# Designing a minibinder for a Staphylococcus capitis NUDIX hydrolase

The starting design was a 92-residue minibinder with two strands and three helices, set against a NUDIX hydrolase from Staphylococcus capitis, possibly a single domain of the protein.

Target: MILQKTNLIPIFDRNFKNILMCKRINPPFKNMYNLIGGKVEESESIKSSVYREMLEDISLTCDDVILHPIMDITYYQDKKQIYVYSGILNKKIYTTCKL

Starting design: GEIVVRADDDPVDRLVDLADRAPPVEERPDAEDDDIVYVEAADEPPSEEDLVALKALGAVLEERLRRRGKDPSRVVELFRRALKAAQSGPDQ

The predicted pose of the binder on its target:
């Protein structure tokens, strides 16, 4: 069975008040929020993929957030595996999920 | 869908500690204003699997708080709002 590998990267602020998300700016989903994450490329480790997605999606690096593996989730019906990494924002960057 | 969860207890427990010790939302009078990072999102919305994965994390945190005899309502509400915000489409 070939599983598509993806990642998901919930990042919390130090007060556990917010979870960091991207706000969509283009139609058709303008003003809706997206989770941080994406596909794991064949040439990269899971760990490198989560830092790459964090940089691509929200322009944060390991200086801003240290990511740790939290859980792995396998969806056999959909042939998908999700690697969840999470972290706490190390410095005051004013990013928020508008809920 | 079958979910196989392998958790690293130390990072999970750190998140639980943070949630347990977090001040009430009203305690901070906005001295540290929230910002939204505006980026061009990928063309694809979050998958249903990603939403279930986020829900699973919330459930683990809730269970750990309940095991400690602590109120999980902040975790439950934060993840409920995050899941609602992440769902695509006009109605939630």
């Amino acid at each position: 069975m070939i599983l598509q590998k993806t990642n998901l990267i919930p990042i919390f602020d130090r007060n556990f008040k917010n979870i960091l998300m991207c706000k969509r700016i283009n139609p058709p989903f303008k003003n809706m929020y997206n989770l941080i994450g994406g596909k794991v490329e064949e040439s990269e480790s899971i760990k490198s993929s989560v830092y790459r997605e964090m940089l691509e999606d929200i322009s944060l690096t390991c200086d801003d957030v240290i990511l740790h593996p939290i859980m792995d989730i396998t969806y056999y019906q959909d042939k998908k595996q999700i690697y969840v990494y999470s972290g706490i924002l190390n410095k005051k960057i004013y990013t928020t999920c508008k809920l | 869908g079958e979910i196989v969860v392998r958790a690293d207890d130390d990072p999970v427990d750190r998140l639980v500690d943070l949630a347990d010790r977090a001040p009430p939302v009203e305690e901070r009078p906005d001295a540290e204003d929230d910002d939204i990072v505006y980026v061009e999102a990928a063309d694809e919305p979050p998958s249903e699997e990603d939403l279930v994965a986020l829900k699973a994390l919330g459930a683990v945190l809730e269970e750990r708080l309940r095991r400690r005899g602590k109120d999980p309502s902040r975790v439950v509400e934060l993840f409920r709002r995050a899941l609602k915000a992440a769902q695509s489409g006009p109605d939630q």

Binder strand 1 paired with the target's backbone at Ile70 and Asp72, while strand 2 lay along target Cys22, Lys23 and Ile25. Helices 1 and 3 gathered around target Phe12 and Phe16, and helix 2 reached from target Leu35 to Tyr75. Each mutant was made from the template, the best design up to that point. All structures and outcomes here reflect a computed prediction of the interface rather than an experiment.

## R14E+L18W

In binder helix 1, Arg14 grazed target Ile88, and Leu18 rested on target Arg14, Phe16 and Ile88. Predicted affinity held steady, and the template stayed. Binder Glu14 only brushed target His68, while Trp18 kept two of leucine's partners but lost Phe16, suggesting room for a larger ring without an evident benefit.

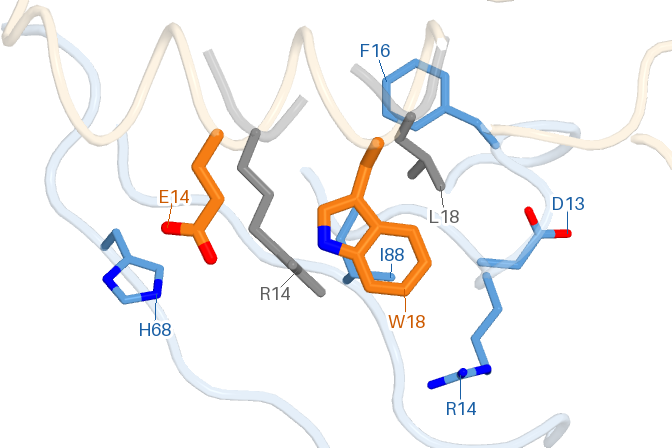
L18W and R14E near target Arg14, Phe16, His68 and Ile88, with old side chains gray, new ones orange and target residues blue. In every panel, a dashed line is a polar contact in that particular model; the text goes by what most predictions agree on, which may be fewer bonds.

## I36L+A42R

Both edits lay in binder loops, where Ile36 leaned on target Tyr33 and the backbone of Ala42 hydrogen-bonded to target Arg24. The mutant ranked level with the template and was set aside. Neither new residue found a steady partner, though binder Val37 gained target Ile58. The original contacts were apparently dispensable.

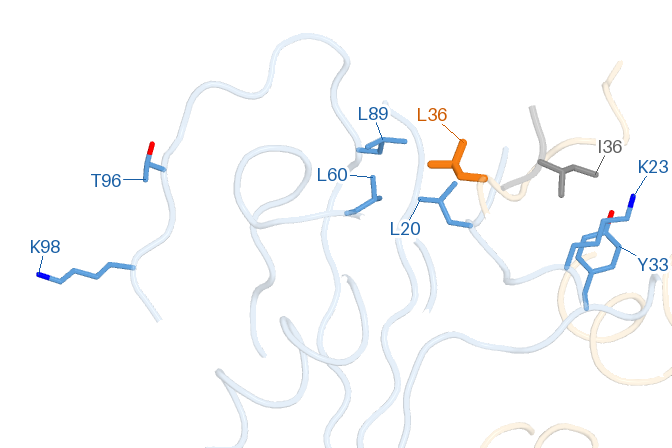
I36L with target Leu20, Lys23 and Tyr33.

## I36L+A42S+E44R+D50T

Besides binder Ile36 and Ala42, this mutant changed loop residue Glu44, whose backbone bonded to target Arg24, and Asp50 in helix 2, which lay against target Leu8. Predicted affinity rose, and all four edits entered the template.

Binder Thr50 nestled against target Asn34 and Leu35 and hydrogen-bonded to the Leu35 backbone. Binder Arg44 kept its backbone bond and added a salt bridge to target Asp57. Leu36 of the binder met target Asn18, while Ser42 had no steady partner. Threonine, neutral yet able to donate a hydrogen bond, plausibly suited this partly nonpolar site better than aspartate, but no edit was tested alone.

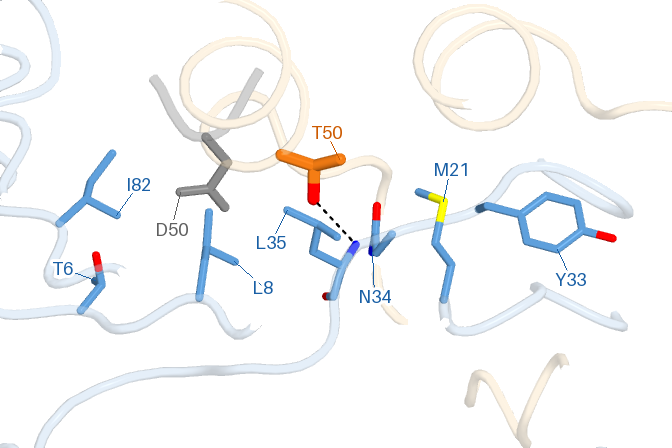
D50T among target Leu8, Tyr33, Asn34 and Leu35.

## D33E+V60F+L78W+R81K

Binder loop residue Asp33 skimmed target Lys17, and Val60 in helix 2 touched target Met71. In helix 3, Leu78 sat among target Phe12, Phe16, Asn18 and Ile19, while Arg81 hydrogen-bonded to target Asn18 and the Lys17 backbone. Predicted affinity fell sharply, so the edits were dropped.

Binder Phe60 still met target Met71, but Glu33 and Lys81 held nothing steadily. Binder Trp78 bonded to the target's Lys17 backbone yet left Phe16, as did binder Leu18 and Arg74. The bulky indole may have disturbed the cluster around that ring, and lysine lacks arginine's broad hydrogen-bonding head.

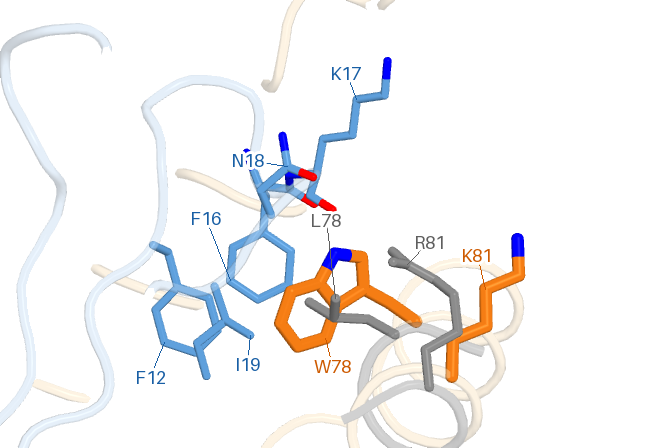
L78W and R81K beside target Phe12, Phe16, Lys17, Asn18 and Ile19.

## L61H+R74Q

Binder Leu61 in helix 2 was just within reach of target Phe16, and Arg74 in helix 3 lay against that ring. This pair was expected to reduce affinity greatly and was discarded. Binder His61 now pressed on target Phe16, while Gln74 traded the ring for a bond to the target's Asn15 backbone. A more polar residue in the cluster and the loss of arginine's long covering chain could each have been costly.

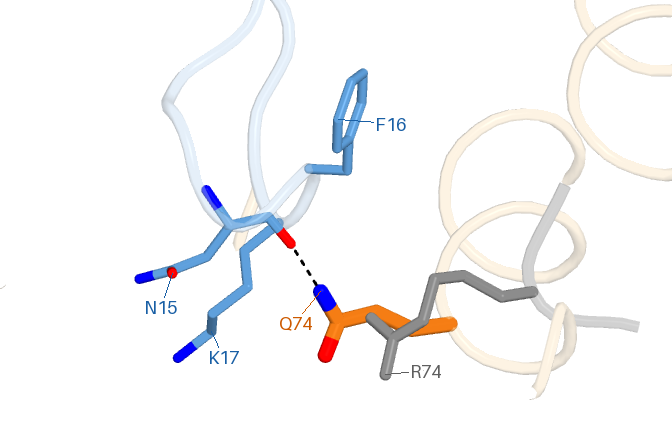
R74Q next to target Asn15, Phe16 and Lys17.

## R6P+P23V+E40S+A41F

Binder Arg6 in strand 1 paired backbone to backbone with target Asp72, and loop residue Pro23 touched target Asn15. In strand 2, Glu40 met target Leu99, while Ala41 touched target Cys22 and paired with Lys23. The mutant ranked lower and was not kept.

Proline has no backbone NH to donate, which probably explains why binder Pro6 lost its pairing. The strand slipped by two residues, moving binder Val4 from target Thr74 to Asp72. Binder Phe41 also lost its pairing and turned to target Asp57 and Ile58. Binder Ser40 bonded to the target's Lys23 backbone, and Val23 only grazed target Asn15.

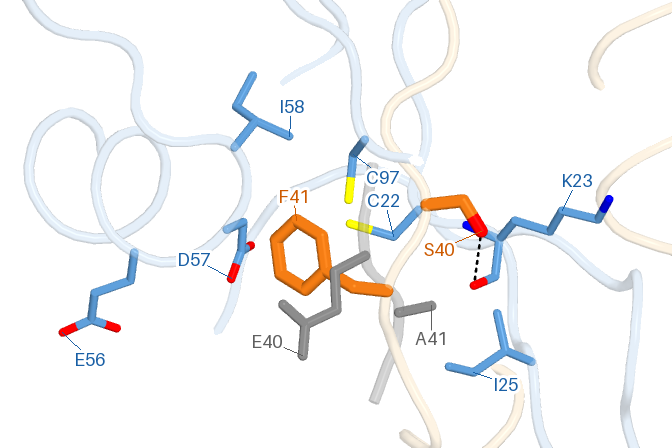
E40S and A41F near target Cys22, Lys23, Asp57 and Ile58.

## D34N+S88A

In the binder's loops, Asp34 rested on target Lys92 and Ser88 brushed target Met32. There was no appreciable change in predicted affinity, and the template stood. Both replacements made only glancing contacts, so these positions were probably peripheral.

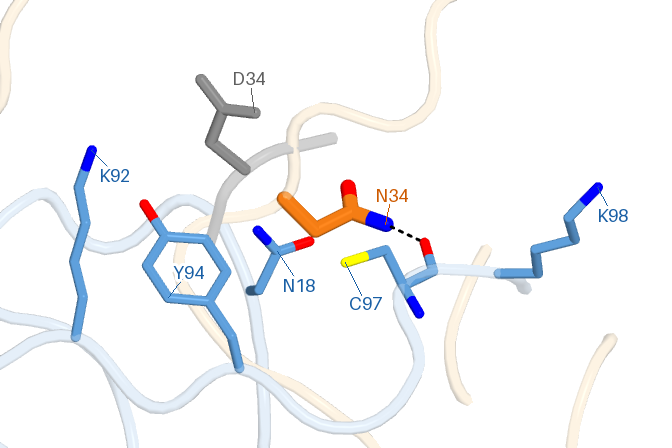
D34N with target Asn18, Lys92 and Tyr94.

## A7R+T50L

Binder Ala7 in strand 1 lightly touched target Ile70 and Met71, and Thr50 held target Asn34 and Leu35. Predicted affinity fell, and both edits were abandoned. Binder Arg7 settled on target Met71. Leu50 kept threonine's packing but could not bond to the target's Leu35 backbone, and binder Arg44 lost its salt bridge. This fitted a role for the threonine hydroxyl, although A7R may have contributed.

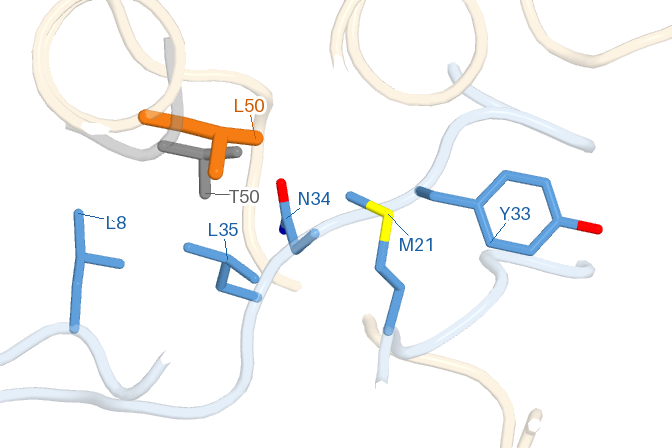
T50L beside target Leu8, Asn34 and Leu35.

## D33N+E48T+L57D+A85G

Binder loop residue Asp33 grazed target Lys17. In helix 2, Glu48 hydrogen-bonded to target Tyr75, and Leu57 nestled among target Pro10, Phe12, Ile70 and Met71. Ala85 in helix 3 lay on target Tyr33 and bonded to its backbone. The mutant ranked far lower and was rejected.

It could not be placed on the target with confidence, leaving its contacts unknown. A carboxylate in the hydrophobic pocket of binder Leu57 was the likeliest cause, though glycine could also have loosened helix 3.

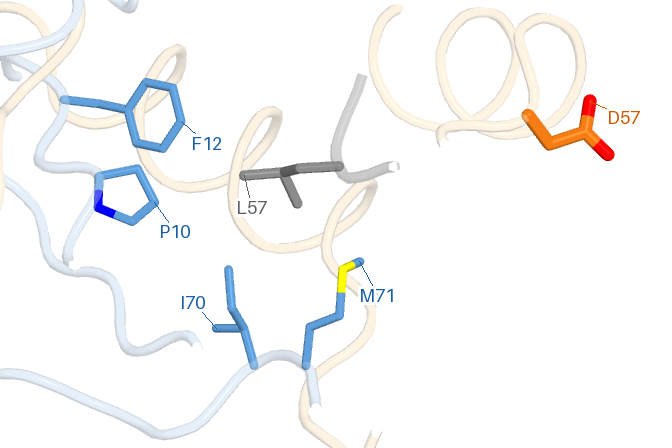
L57D, laid onto the template's pose, among target Pro10, Phe12, Ile70 and Met71.

## R6Q+P11Q+L15Q+L54I

Binder Arg6 paired with target Asp72. In helix 1, Pro11 covered target His68, Pro69 and Ile70, and Leu15 met target Phe12. Leu54 in helix 2 touched target Leu35. The ranking hardly moved, so the template was retained.

Binder Gln6 preserved the backbone pairing, and Gln11 kept proline's partners. Binder Gln15 reached target Phe12, Phe16 and Ile70 and hydrogen-bonded to Ser86, while Ile54 loosened from target Leu35. Finding a partner for its amide may have let glutamine stand in for leucine.

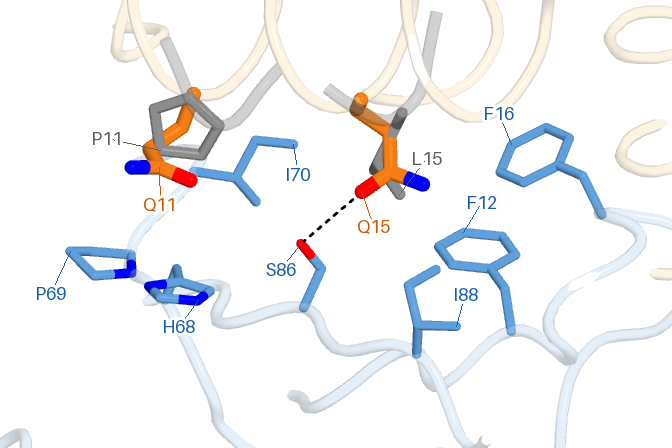
L15Q and P11Q against target Phe12, Phe16, His68, Ile70 and Ser86.

## E2D+L18M

Near the binder's N-terminus, Glu2 lay on target Tyr76 and paired with its backbone, while Leu18 spanned target Arg14, Phe16 and Ile88. The edits were expected to reduce affinity and went no further. Binder Asp2 kept only the backbone bond, and Met18 kept only target Ile88. Thinner packing was a possible cause, though the earlier Trp18 mutant had lost target Phe16 without penalty.

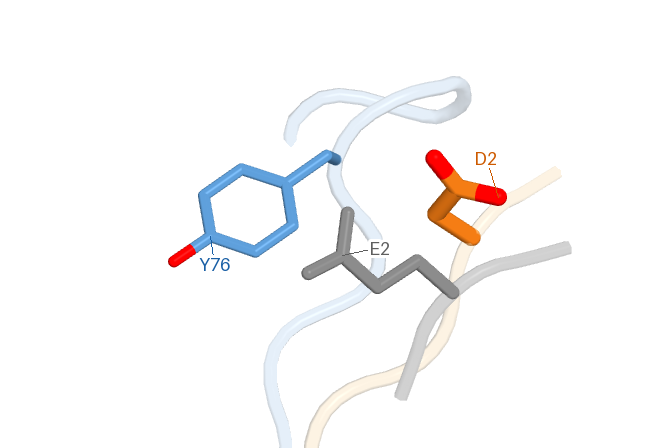
E2D beside target Tyr76.

## G1N+D34V

The binder's terminal Gly1 skimmed target Gln77, and loop residue Asp34 touched target Lys92. Predicted affinity was essentially unchanged, and neither edit was adopted. Binder Asn1 remained marginal and Val34 had no lasting contact, again suggesting that position 34 mattered little.

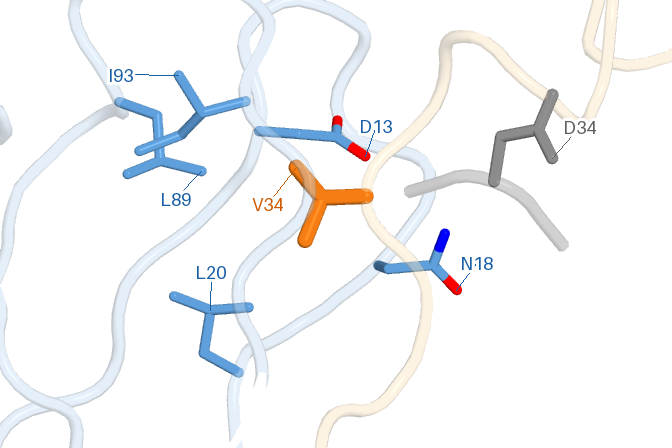
D34V, with the template laid onto the mutant's pose, near target Asn18, Leu20 and Ile93.

## D8Y+A41E

Binder Asp8 in strand 1 touched target Pro69 and Ile70 and paired with the latter's backbone. Ala41 in strand 2 touched target Cys22 and paired with Lys23. This combination was expected to enhance affinity and became the template.

Both replacements kept those contacts and added more. Binder Tyr8 lay against target Asp72 and hydrogen-bonded to it, removing an acid from the neighborhood of another acid. Binder Glu41 packed along target Arg24, hydrogen-bonded to Asn34 and extended the backbone pairing to Ile25. Each strand seemed better anchored, though the two contributions could not be separated.

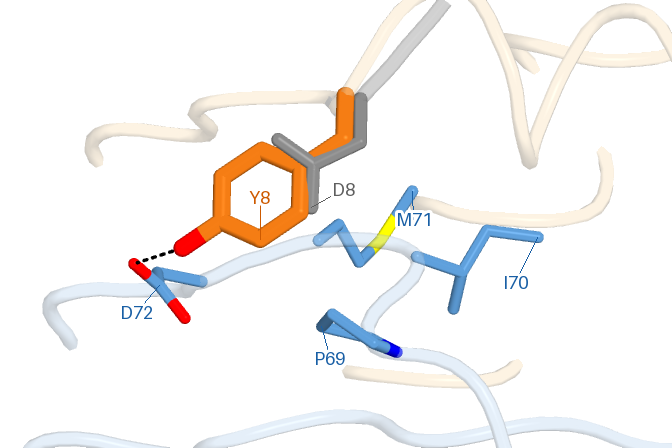
D8Y over target Pro69, Ile70, Met71 and Asp72.

## G1P+E40A

Binder Gly1 had no steady partner, and Glu40 in strand 2 leaned on target Ile25. The mutant tied with the template, which remained in place. Binder Pro1 stayed free and Ala40 made only faint contacts, but Glu41 took up target Ile25, perhaps compensating.

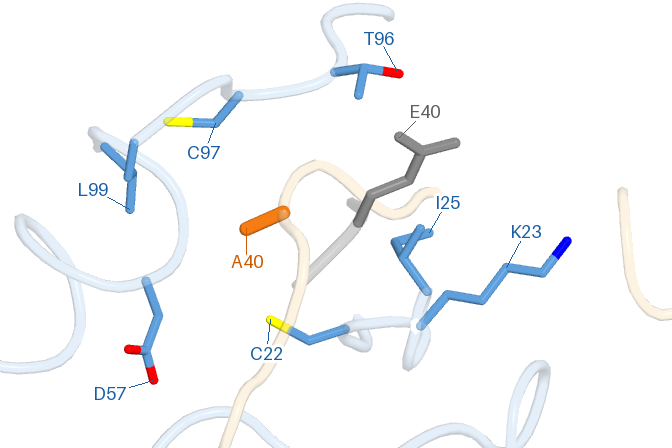
E40A near target Cys22, Lys23, Ile25 and Asp57.

## V12S+E26D

Binder Val12 in helix 1 rested on target Ile70, whereas loop residue Glu26 had no regular contact. Predicted affinity declined, and the pair was left behind. Binder Asp26 remained unengaged, and Ser12 scarcely reached target Ile70. Binder Leu57 also lost that residue, and Val5 and Ala7 lost target Met71. A small polar side chain probably left this hydrophobic patch poorly filled.

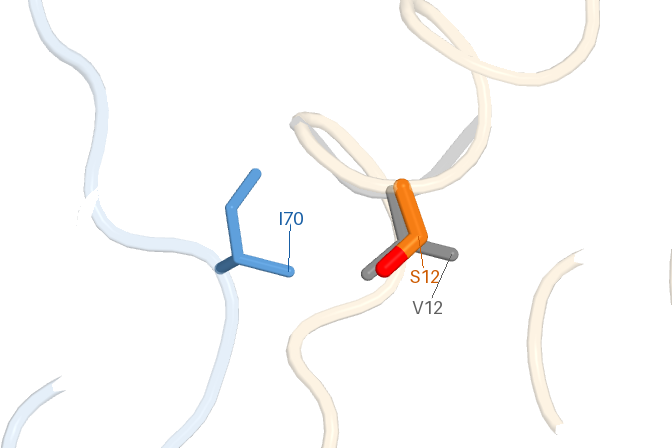
V12S beside target Ile70.

## A7S+L15P+A19W+A22G

Binder Ala7 in strand 1 touched target Met71. In helix 1, Leu15 bridged target Phe12 and Ile70, and Ala19 met target Phe16. Loop residue Ala22 lay on target Asn15. A steep fall in predicted affinity ruled the mutant out.

Binder Trp19 reached both target phenylalanines, but Pro15 and Gly22 lost their contacts and Ser7 kept only faint ones. Since glutamine had been tolerated at position 15, proline's short reach and tendency to break helices were likelier culprits than the loss of leucine itself.

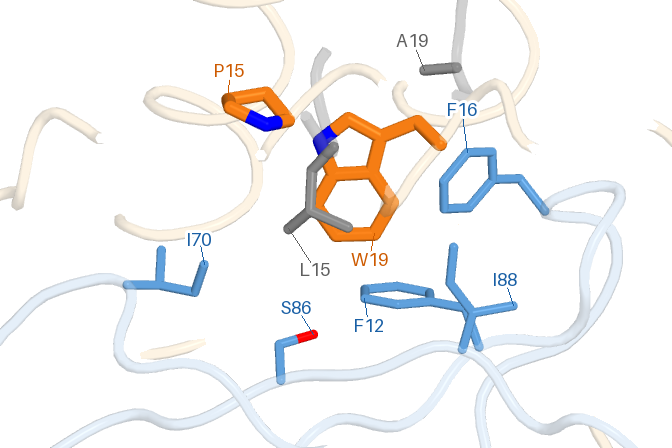
L15P and A19W near target Phe12, Phe16 and Ile70.

## I3K+V25L+E26R+D33Y

Binder Ile3 in strand 1 lay on target Tyr75. Among the loop residues, Val25 touched target Lys17, while Glu26 and Asp33 had no steady partners. The mutant ranked alongside the template and did not replace it. Binder Lys3 met target Ile73 and Tyr75, presumably through its hydrocarbon stem. Binder Tyr33 picked up target Lys17 as Leu25 released it, and Arg26 stayed free.

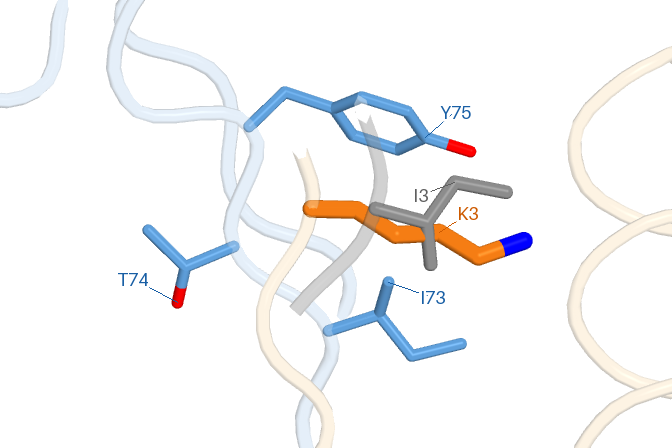
I3K against target Ile73, Thr74 and Tyr75.

## E2K+V39A+A82F+A86M

Binder Glu2 paired with target Tyr76, and Val39 in strand 2 paired with target Met21 and Lys23 while touching Ile58. In helix 3, Ala82 and Ala86 both grazed target Met21. The mutant ranked lower and was not carried forward.

Binder Lys2 kept its bond, and Phe82 and Met86 both packed against target Met21. Binder Ala39, however, lost its pairing and target Ile58. Alanine favors strands less than valine does, and a loosened strand 2 may have outweighed the added packing.

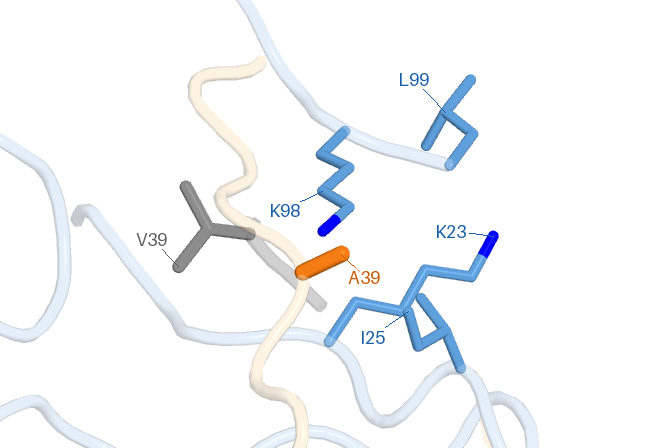
V39A, with the template laid onto the mutant's pose, near target Lys23, Ile25, Lys98 and Leu99.

## The final design

The best design carried D8Y+I36L+A41E+A42S+E44R+D50T. It ranked far higher than the start, with a confidently predicted interface.

Final design: GEIVVRAYDDPVDRLVDLADRAPPVEERPDAEDDDLVYVEESDRPPSEETLVALKALGAVLEERLRRRGKDPSRVVELFRRALKAAQSGPDQ

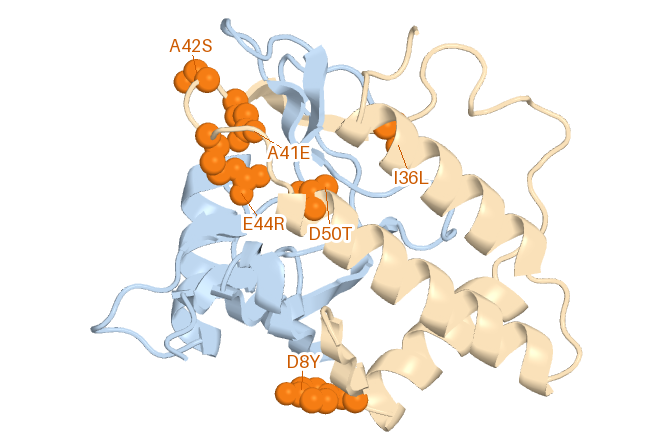
The final complex, with the target pale blue, the binder pale orange and side chains that differ from the start as orange spheres.

## What the target wants

The predictions favored two paired binder strands, one along target Ile70 to Tyr76 and the other along target Met21 to Ile25. Binder position 6 accepted arginine or glutamine with its backbone bond intact, and valine suited position 39.

They also favored nonpolar cover for target Phe12, Phe16, Ile70 and Met71, supplied by binder Val12, Leu57 and Leu78, with Arg74 and Arg81 alongside. The improved designs added side chains that could both pack and hydrogen-bond: Tyr8 at target Asp72, Glu41 at target Arg24 and Asn34, and Arg44 and Thr50 around target Leu35. Binder positions 1, 34 and 40 appeared permissive.

Since edits always came in groups, the cautions are inferences. The predictions argued against proline within strand 1 or helix 1, charge at binder position 57, shrinking Val12 or Val39, losing the Thr50 hydroxyl, and crowding or uncovering target Phe16.